# Refining a minibinder against SdhE

The target was the FAD assembly factor SdhE from Alphaproteobacteria, a small protein that helps attach the flavin cofactor to succinate dehydrogenase. The binding site spanned two helices and the loop between them, offering exposed tyrosines among charged side chains. Every structure and binding effect described here was predicted by computation, and none was measured.

Target sequence: MTGDAELETRRKRLLYRSVYRGNKENDILLGQFARAHIAEFGIAELDQYERLLDTGDNEIFDWITGKVEVPTEADTPVLRKLLAFRVRF

Starting 92-residue minibinder: GPPSSSLDLKLRIYDAKTKKLLAEEEFDINPSDESVLDVIDDIIKSALKISPKIIVEEYLTNKSSGRSYRKYQEYKNEGGKIELVGQKLVPV

This is the structural model for those sequences.
Amino acid sequence: MTGDAELETRRKRLLYRSVYRGNKENDILLGQFARAHIAEFGIAELDQYERLLDTGDNEIFDWITGKVEVPTEADTPVLRKLLAFRVRF
Amino acid sequence: GPPSSSLDLKLRIYDAKTKKLLAEEEFDINPSDESVLDVIDDIIKSALKISPKIIVEEYLTNKSSGRSYRKYQEYKNEGGKIELVGQKLVPV
Repeated sequence: MTGDAELETRRKRLLYRSVYRGNKENDILLGQFARAHIAEFGIAELDQYERLLDTGDNEIFDWITGKVEVPTEADTPVLRKLLAFRVRF
Repeated sequence: GPPSSSLDLKLRIYDAKTKKLLAEEEFDINPSDESVLDVIDDIIKSALKISPKIIVEEYLTNKSSGRSYRKYQEYKNEGGKIELVGQKLVPV
């Protein structure tokens, strides 16, 4: 399996995790974000995104709404893209 | 960590104009089997061969909480290209 094939497999897995979070709001937000951006993610961005997806849904929601400041260890370029992403409702 | 919950998915696909049911399938969504996305994509592609614009309803039940919710997506086939247009029946 080539390195490109491994990236595509990883992108598909992370897309699946994005679309099916298990609640309506995060399914829509993370699903739309991943469909818009995941094809352009290389290894570094996929690492950042996977860590983000390992984060609990309430915590992500609190960051997006500005209720809680993003801690330094979670403050990545991919998270900043998510915070700037405009969900279409 | 990865999502800890499995979901039950009931998928229904309707012609956007006539509201006729075009397809209905059930899936077990679990963290270890992402191949379900490929199956769903194939069902959407097949429905778009029948109708130029479709509404996809996903009725999801979170198995650990027992809570259910619905998602709606609208797709069209434009010039042979499948295009997610949005969710005109829910917040888009």

Each step mutated the parent, meaning the best design up to that point, and was judged against it.

## The surface around target Tyr16 and Tyr20

Step 1 made I29V/D38N/L60K. Binder Ile29 had packed against target Tyr16 and Tyr20, Asp38 had formed a salt bridge with target Lys12, and Leu60 had rested on Tyr20. Owing to these mutations, the predicted complex weakened sharply, and no reliable binding mode emerged. Trimming a hydrophobe, removing a charge pair and putting lysine into a nonpolar contact could each have contributed.

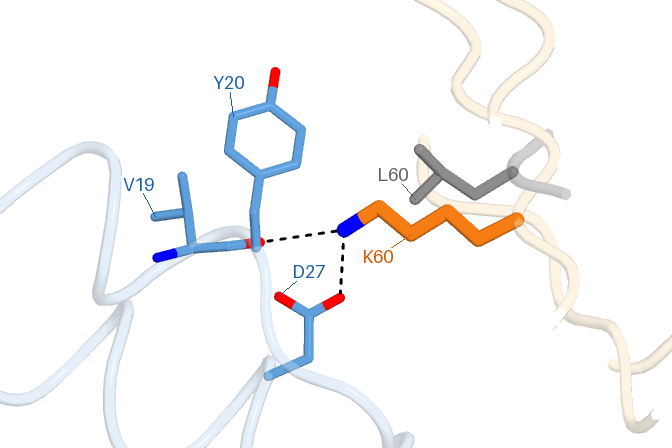
L60K near target Val19, Tyr20 and Asp27, with the old side chain gray, the new one orange and target residues blue. In every panel, a dashed line is a polar contact in that particular model; the text counts only contacts that most of the models share.

Step 2 tried L37I in the binder's first helix, where leucine had touched target Leu15 and Tyr16. The binder with L37I was predicted to be comparable to the parent, which stayed. Isoleucine kept only the Tyr16 contact, suggesting that Leu15 mattered little.

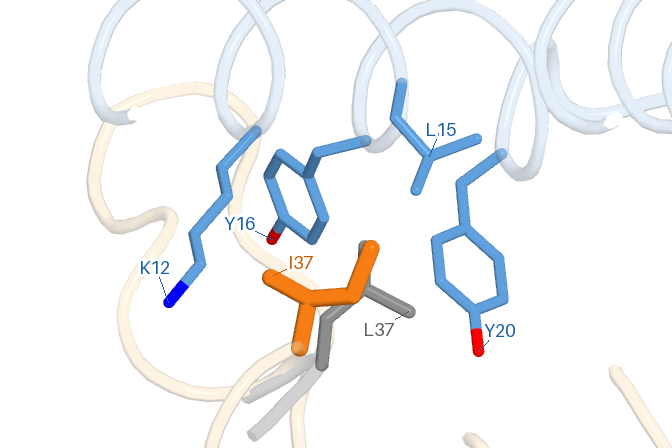
L37I beside target Lys12, Leu15, Tyr16 and Tyr20.

Step 3 introduced G1Y at the binder's N-terminus, where glycine had grazed target Asp54. Given G1Y, the model expected diminished binding. The tyrosine found no lasting partner, while binder Gln87 gained contact with target Gln32. Neither observation explained the decline.

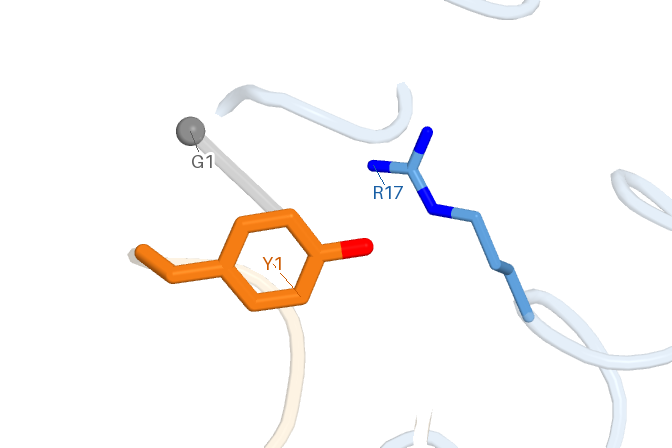
G1Y near target Arg17, with the old binder overlaid on the new pose.

Step 4 combined S6G/I29L. Binder Ser6 had made no stable contact, whereas Ile29 lay against target Tyr16 and Tyr20. With this pair, the modelled complex strengthened, and the variant became the parent. Gly6 stayed clear of the target, and Leu29 kept only Tyr20. However, binder Gly1 now formed a backbone hydrogen bond with target Arg17, and Pro2 settled against both tyrosines. A flexible glycine may have let the N-terminus lie down, though neither mutation was tested alone.

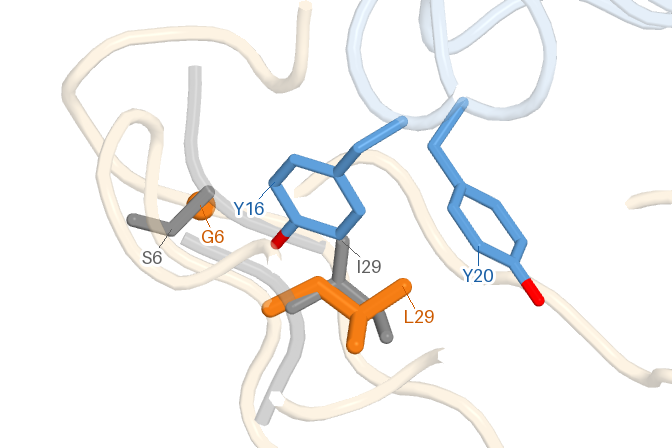
S6G/I29L with target Tyr16 and Tyr20.

## The binder's sheet and neighboring helix

Step 5 made N62D/K71Y. Binder Asn62 had brushed target Gly22, while Lys71 had hydrogen-bonded to the backbone of target Val19 and formed a salt bridge with Asp27. This binder was predicted to be a far weaker hit than the parent and had no dependable pose. Removing a positive charge and adding a negative one probably suited the region around Asp27 poorly.

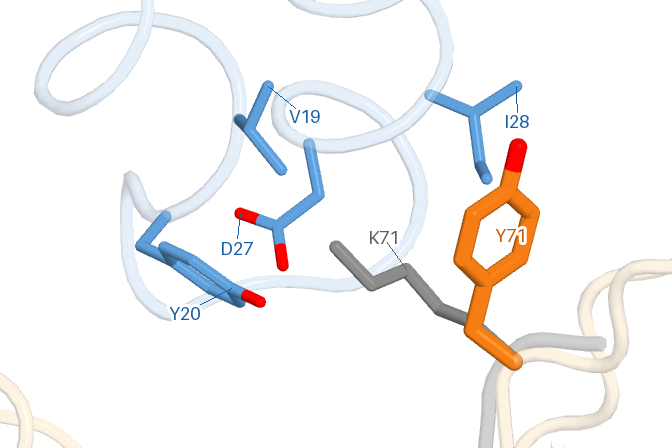
K71Y overlaid on the parent's pose, near target Val19, Tyr20, Asp27 and Ile28.

Step 6 tested E58R/N62D/Q87H. Binder Glu58 had packed against and hydrogen-bonded to target Tyr20, Asn62 had skimmed Gly22, and Gln87 had touched Ile28. Given these mutations, expected binding fell steeply, and the model could not place the binder with confidence. Arginine cannot accept a hydrogen bond from a tyrosine hydroxyl as glutamate can. That was one plausible cause, but N62D, shared with step 5, was also a suspect.

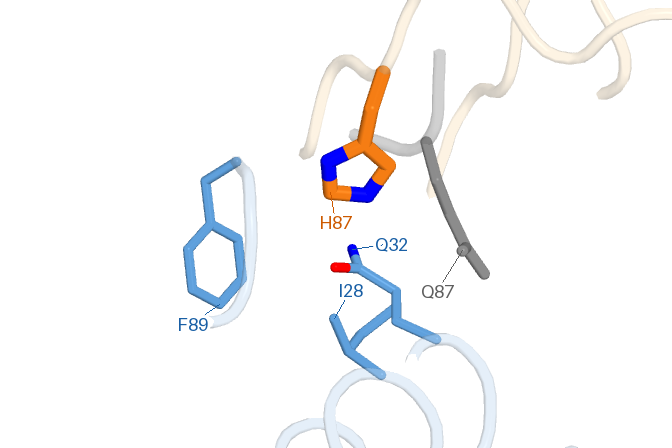
Q87H overlaid on the parent's pose, near target Ile28, Gln32 and Phe89.

Step 7 tried L37Y, replacing the binder leucine that lay on target Leu15 and Tyr16. Owing to L37Y, the predicted complex weakened greatly and lost any well-defined arrangement. The larger ring may have needed a repositioning that this sequence did not support.

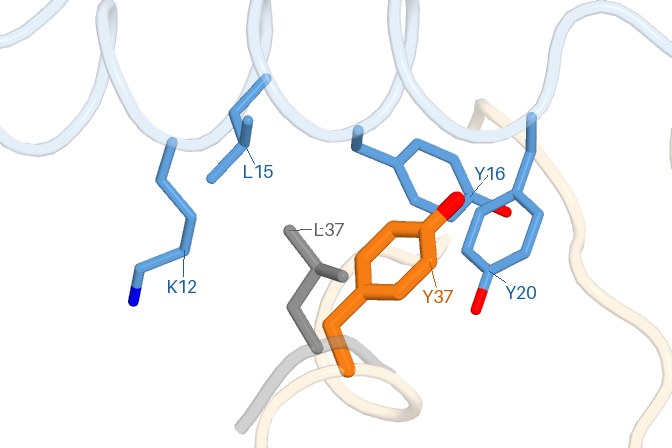
L37Y overlaid on the parent's pose, beside target Lys12, Leu15, Tyr16 and Tyr20.

Step 8 paired L7M/L29H. Both binder leucines had packed on target Tyr20, and Leu7 also on Gly22. The resulting binder was a weaker predicted hit than the parent. Met7 retained only Gly22, while His29 touched both tyrosines and hydrogen-bonded to Tyr16. Binder Pro2 and Pro3 gained contacts with target Arg17 and Gly22, but Gly1 lost its backbone bond, and Pro2 and Glu58 no longer packed against Tyr20. The new hydrogen bond apparently could not repay the loosened cover around that ring.

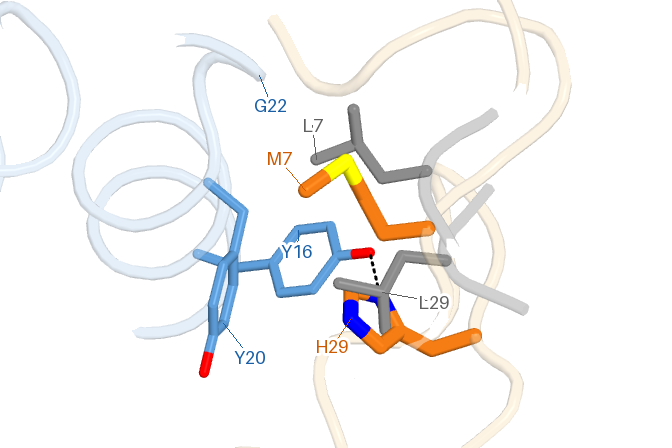
L7M/L29H with target Tyr16, Tyr20 and Gly22.

Step 9 made K76V at a binder strand position with no persistent target contact. Given K76V, the model expected essentially unaltered binding, and the parent was retained. Valine also stayed out of reach, which probably explained the indifference.

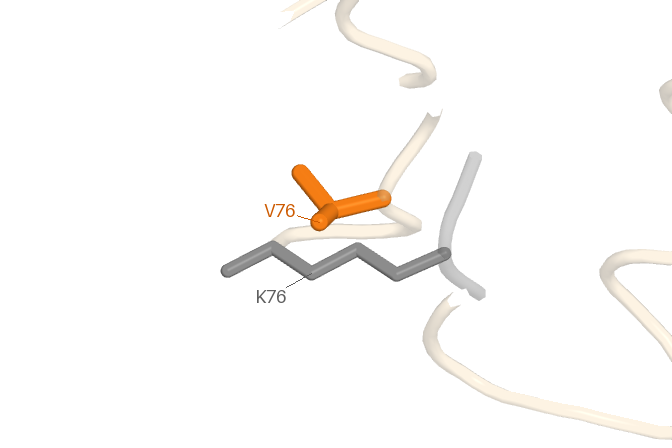
K76V, with no target residue close enough to be drawn.

## The loop leading into the binder's helix

Step 10 introduced D33S, at a binder aspartate that by then only grazed target Tyr16. Owing to D33S, the computed complex strengthened, and this design became the parent. Serine touched Tyr16 just as lightly, and binder Glu34 lost a salt bridge with target Arg13, so the contacts did not account for the gain.

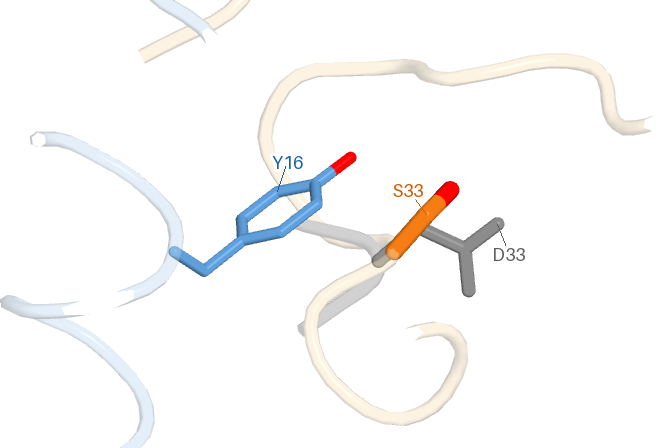
D33S beside target Tyr16.

Step 11 combined S32N/L37Y. Binder Ser32 had no steady partner, and Leu37 still met target Leu15 and Tyr16. The double mutant was predicted to bind far more weakly than the parent, without a trustworthy pose. Step 7 made the tyrosine the likelier cause.

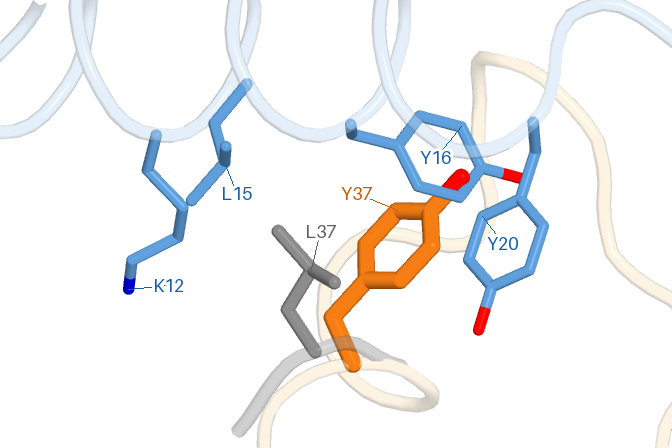
L37Y overlaid on the parent's pose, with target Lys12, Leu15, Tyr16 and Tyr20.

Step 12 applied L37Y alone to the Ser33 parent, replacing the same contacts with target Leu15 and Tyr16. Given this mutation, the model expected greatly diminished binding and again found no convincing pose. S32N was therefore not needed to explain the previous result.

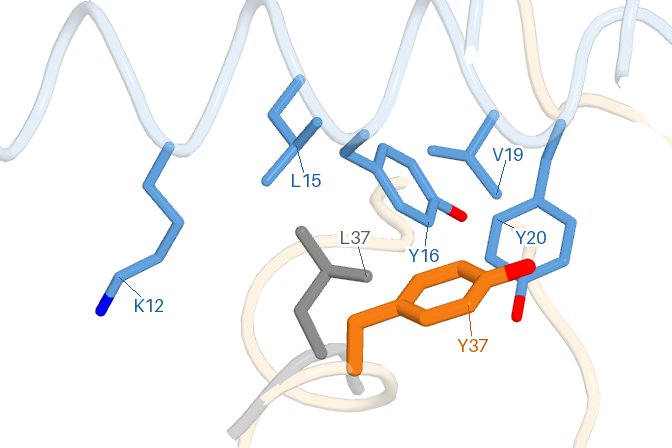
L37Y overlaid on the parent's pose, near target Lys12, Leu15, Tyr16, Val19 and Tyr20.

Step 13 tried L29F, where the binder's leucine had packed on target Tyr20. With phenylalanine there, the predicted complex weakened. Phe29 still met Tyr20, binder Pro31 and Leu37 joined it, and Asp41 gained a salt bridge with target Lys12. But Gly1 lost its bond to Arg17, Pro2 left Tyr16, and Leu9 left Tyr20. The bulkier ring seemed to displace useful neighbors.

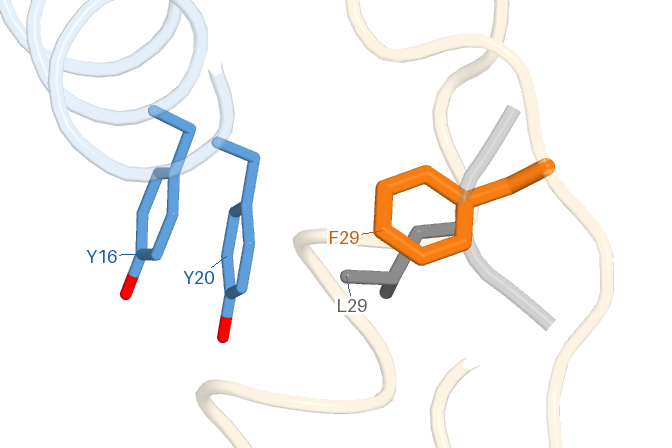
L29F with target Tyr16 and Tyr20.

## The strands facing target Asp27 and Ile28

Step 14 made L60F/R70N/K71Y. Binder Leu60 had packed on target Tyr20, Arg70 had brushed Lys24, and Lys71 had held Asp27 and the Val19 backbone. This binder was a far weaker predicted hit than the parent. Phe60 kept Tyr20, Asn70 had no stable contact, and Tyr71 packed against target Ile28, as did binder Leu89. Binder Glu58 lost its packing on Tyr20, and Tyr69 lost its hold on target Asn23. As in step 5, nonpolar bulk was probably a poor substitute for lysine's polar bonds, although K71Y was never isolated.

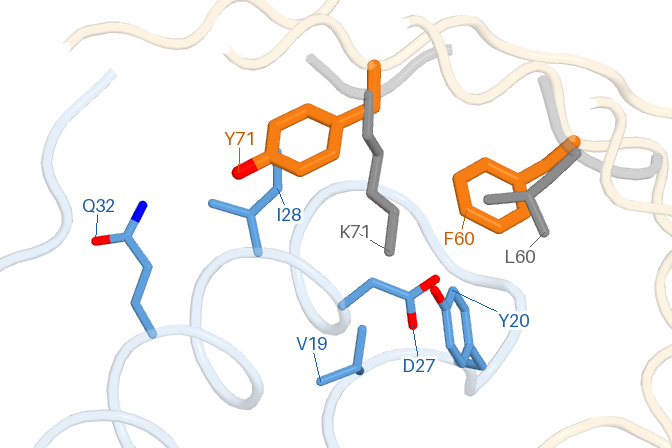
L60F/K71Y near target Val19, Tyr20, Asp27, Ile28 and Gln32.

Step 15 tested Q87V. The binder's glutamine had touched target Ile28 and Gln32, hydrogen-bonding to the latter. Given Q87V, expected binding was about the same, and the parent stayed. Valine kept only the packing on Gln32, while binder Val36 reached target Tyr16 and Asn62 hydrogen-bonded to the Gly22 backbone. The glutamine's hydrogen bond thus appeared dispensable.

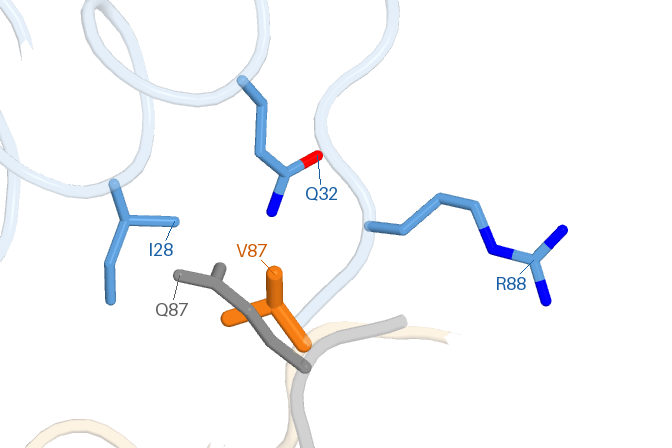
Q87V near target Ile28, Gln32 and Arg88.

## The binder's first helix

Step 16 joined L37Y/K76V, changing the binder leucine on target Leu15 and Tyr16 and a lysine away from the interface. Owing to this pair, the modelled complex weakened severely and had no reliable pose. Since K76V alone had been neutral, the tyrosine was probably responsible.

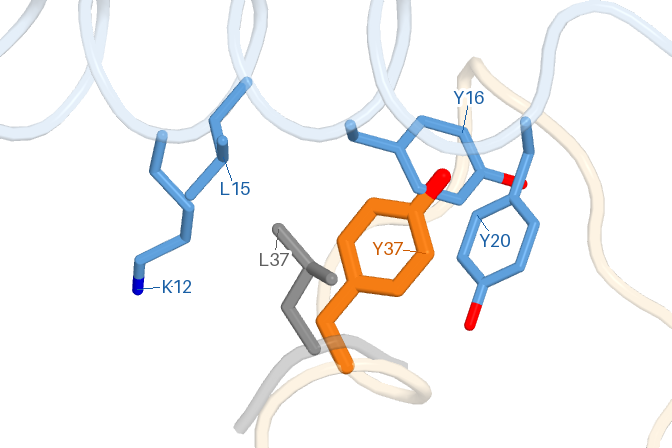
L37Y overlaid on the parent's pose, next to target Lys12, Leu15, Tyr16 and Tyr20.

Step 17 made S33D/L37Y/Q73N. Binder Ser33 had grazed target Tyr16, Leu37 had packed on Leu15 and Tyr16, and Gln73 had brushed Arg35. The triple mutant was predicted to be a stronger hit and became the parent. Tyr37 now lay against target Tyr16, Arg17 and Tyr20, neighbors well suited to an aromatic ring. Binder Glu34 formed a salt bridge with Arg17, Asp38 formed one with Arg13, and Ile40 reached Tyr16. In exchange, Pro2 and Asn30 let go of Tyr16, and Glu34 stopped packing on Arg13.

The helix had apparently shifted, although neither Asp33 nor Asn73 held the target. This sequence differed from the step 7 variant only by Q73N, which pointed to that mutation as enabling the tyrosine. The contacts did not show how.

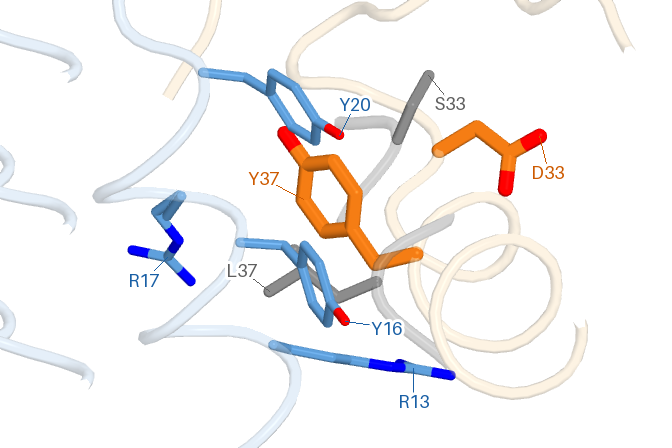
S33D/L37Y near target Arg13, Tyr16, Arg17 and Tyr20, with the old binder overlaid on the new pose.

Step 18 combined E34Q/K76V. Binder Glu34 had paired with target Arg17, and Lys76 had no stable contact. Given these mutations, the model expected improved binding, and both were kept. Gln34 gave up the salt bridge but packed along target Arg13 and Arg17, while Val76 remained free. Binder Leu84 replaced Leu89 against target Phe89, and Gln87 left Ile28. K76V had been neutral in an earlier parent, so E34Q was the likelier contributor, perhaps because a neutral amide costs less to bury.

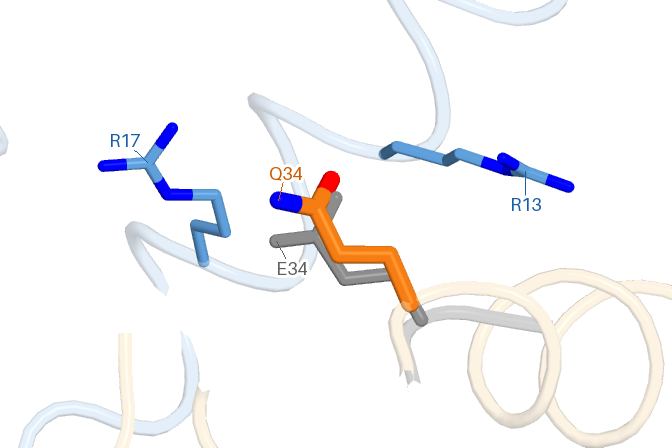
E34Q beside target Arg13 and Arg17.

## What SdhE wants from a binder

The step 18 design was the best overall, carrying S6G/I29L/E34Q/L37Y/Q73N/K76V. It was predicted to bind far better than the starting design, with a confidently modelled interface.

Final sequence: GPPSSGLDLKLRIYDAKTKKLLAEEEFDLNPSDQSVYDVIDDIIKSALKISPKIIVEEYLTNKSSGRSYRKYNEYVNEGGKIELVGQKLVPV

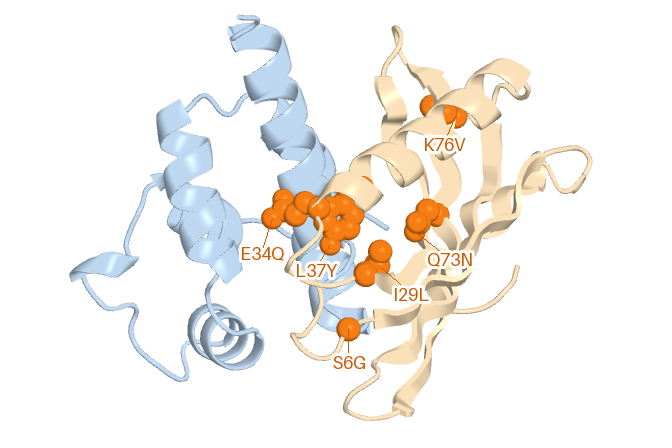
The final complex, with the target pale blue, the binder pale orange and side chains that differ from the start as orange spheres.

The predictions favored a snug, largely aliphatic cover for target Tyr20, supplied by binder Leu7, Leu9, Leu29 and Leu60, with Glu58 as a hydrogen-bond partner. Leucine suited position 29 better than phenylalanine did. At the N-terminus, the better designs kept Gly1 and its backbone bond to target Arg17.

Along the binder's helix, the favored design used Asp38 against target Lys12 and Arg13, Ile40 and Asp41 against Tyr16, and neutral Gln34 along the arginines. Tyr37 bridged Tyr16, Arg17 and Tyr20, but was favored only in designs that also carried Asn73 and Asp33. Otherwise, leucine or isoleucine was the safer choice.

On the sheet, the predictions favored keeping binder Tyr69 and Lys71, whose side chains engaged target Asp27 and nearby backbone groups. Positions 76 and 87 tolerated valine. Combinations that removed Lys71, reversed the charge of Glu58 or put aspartate at position 62 all had much weaker predicted binding and were the ones to avoid, though none of those mutations was tested alone.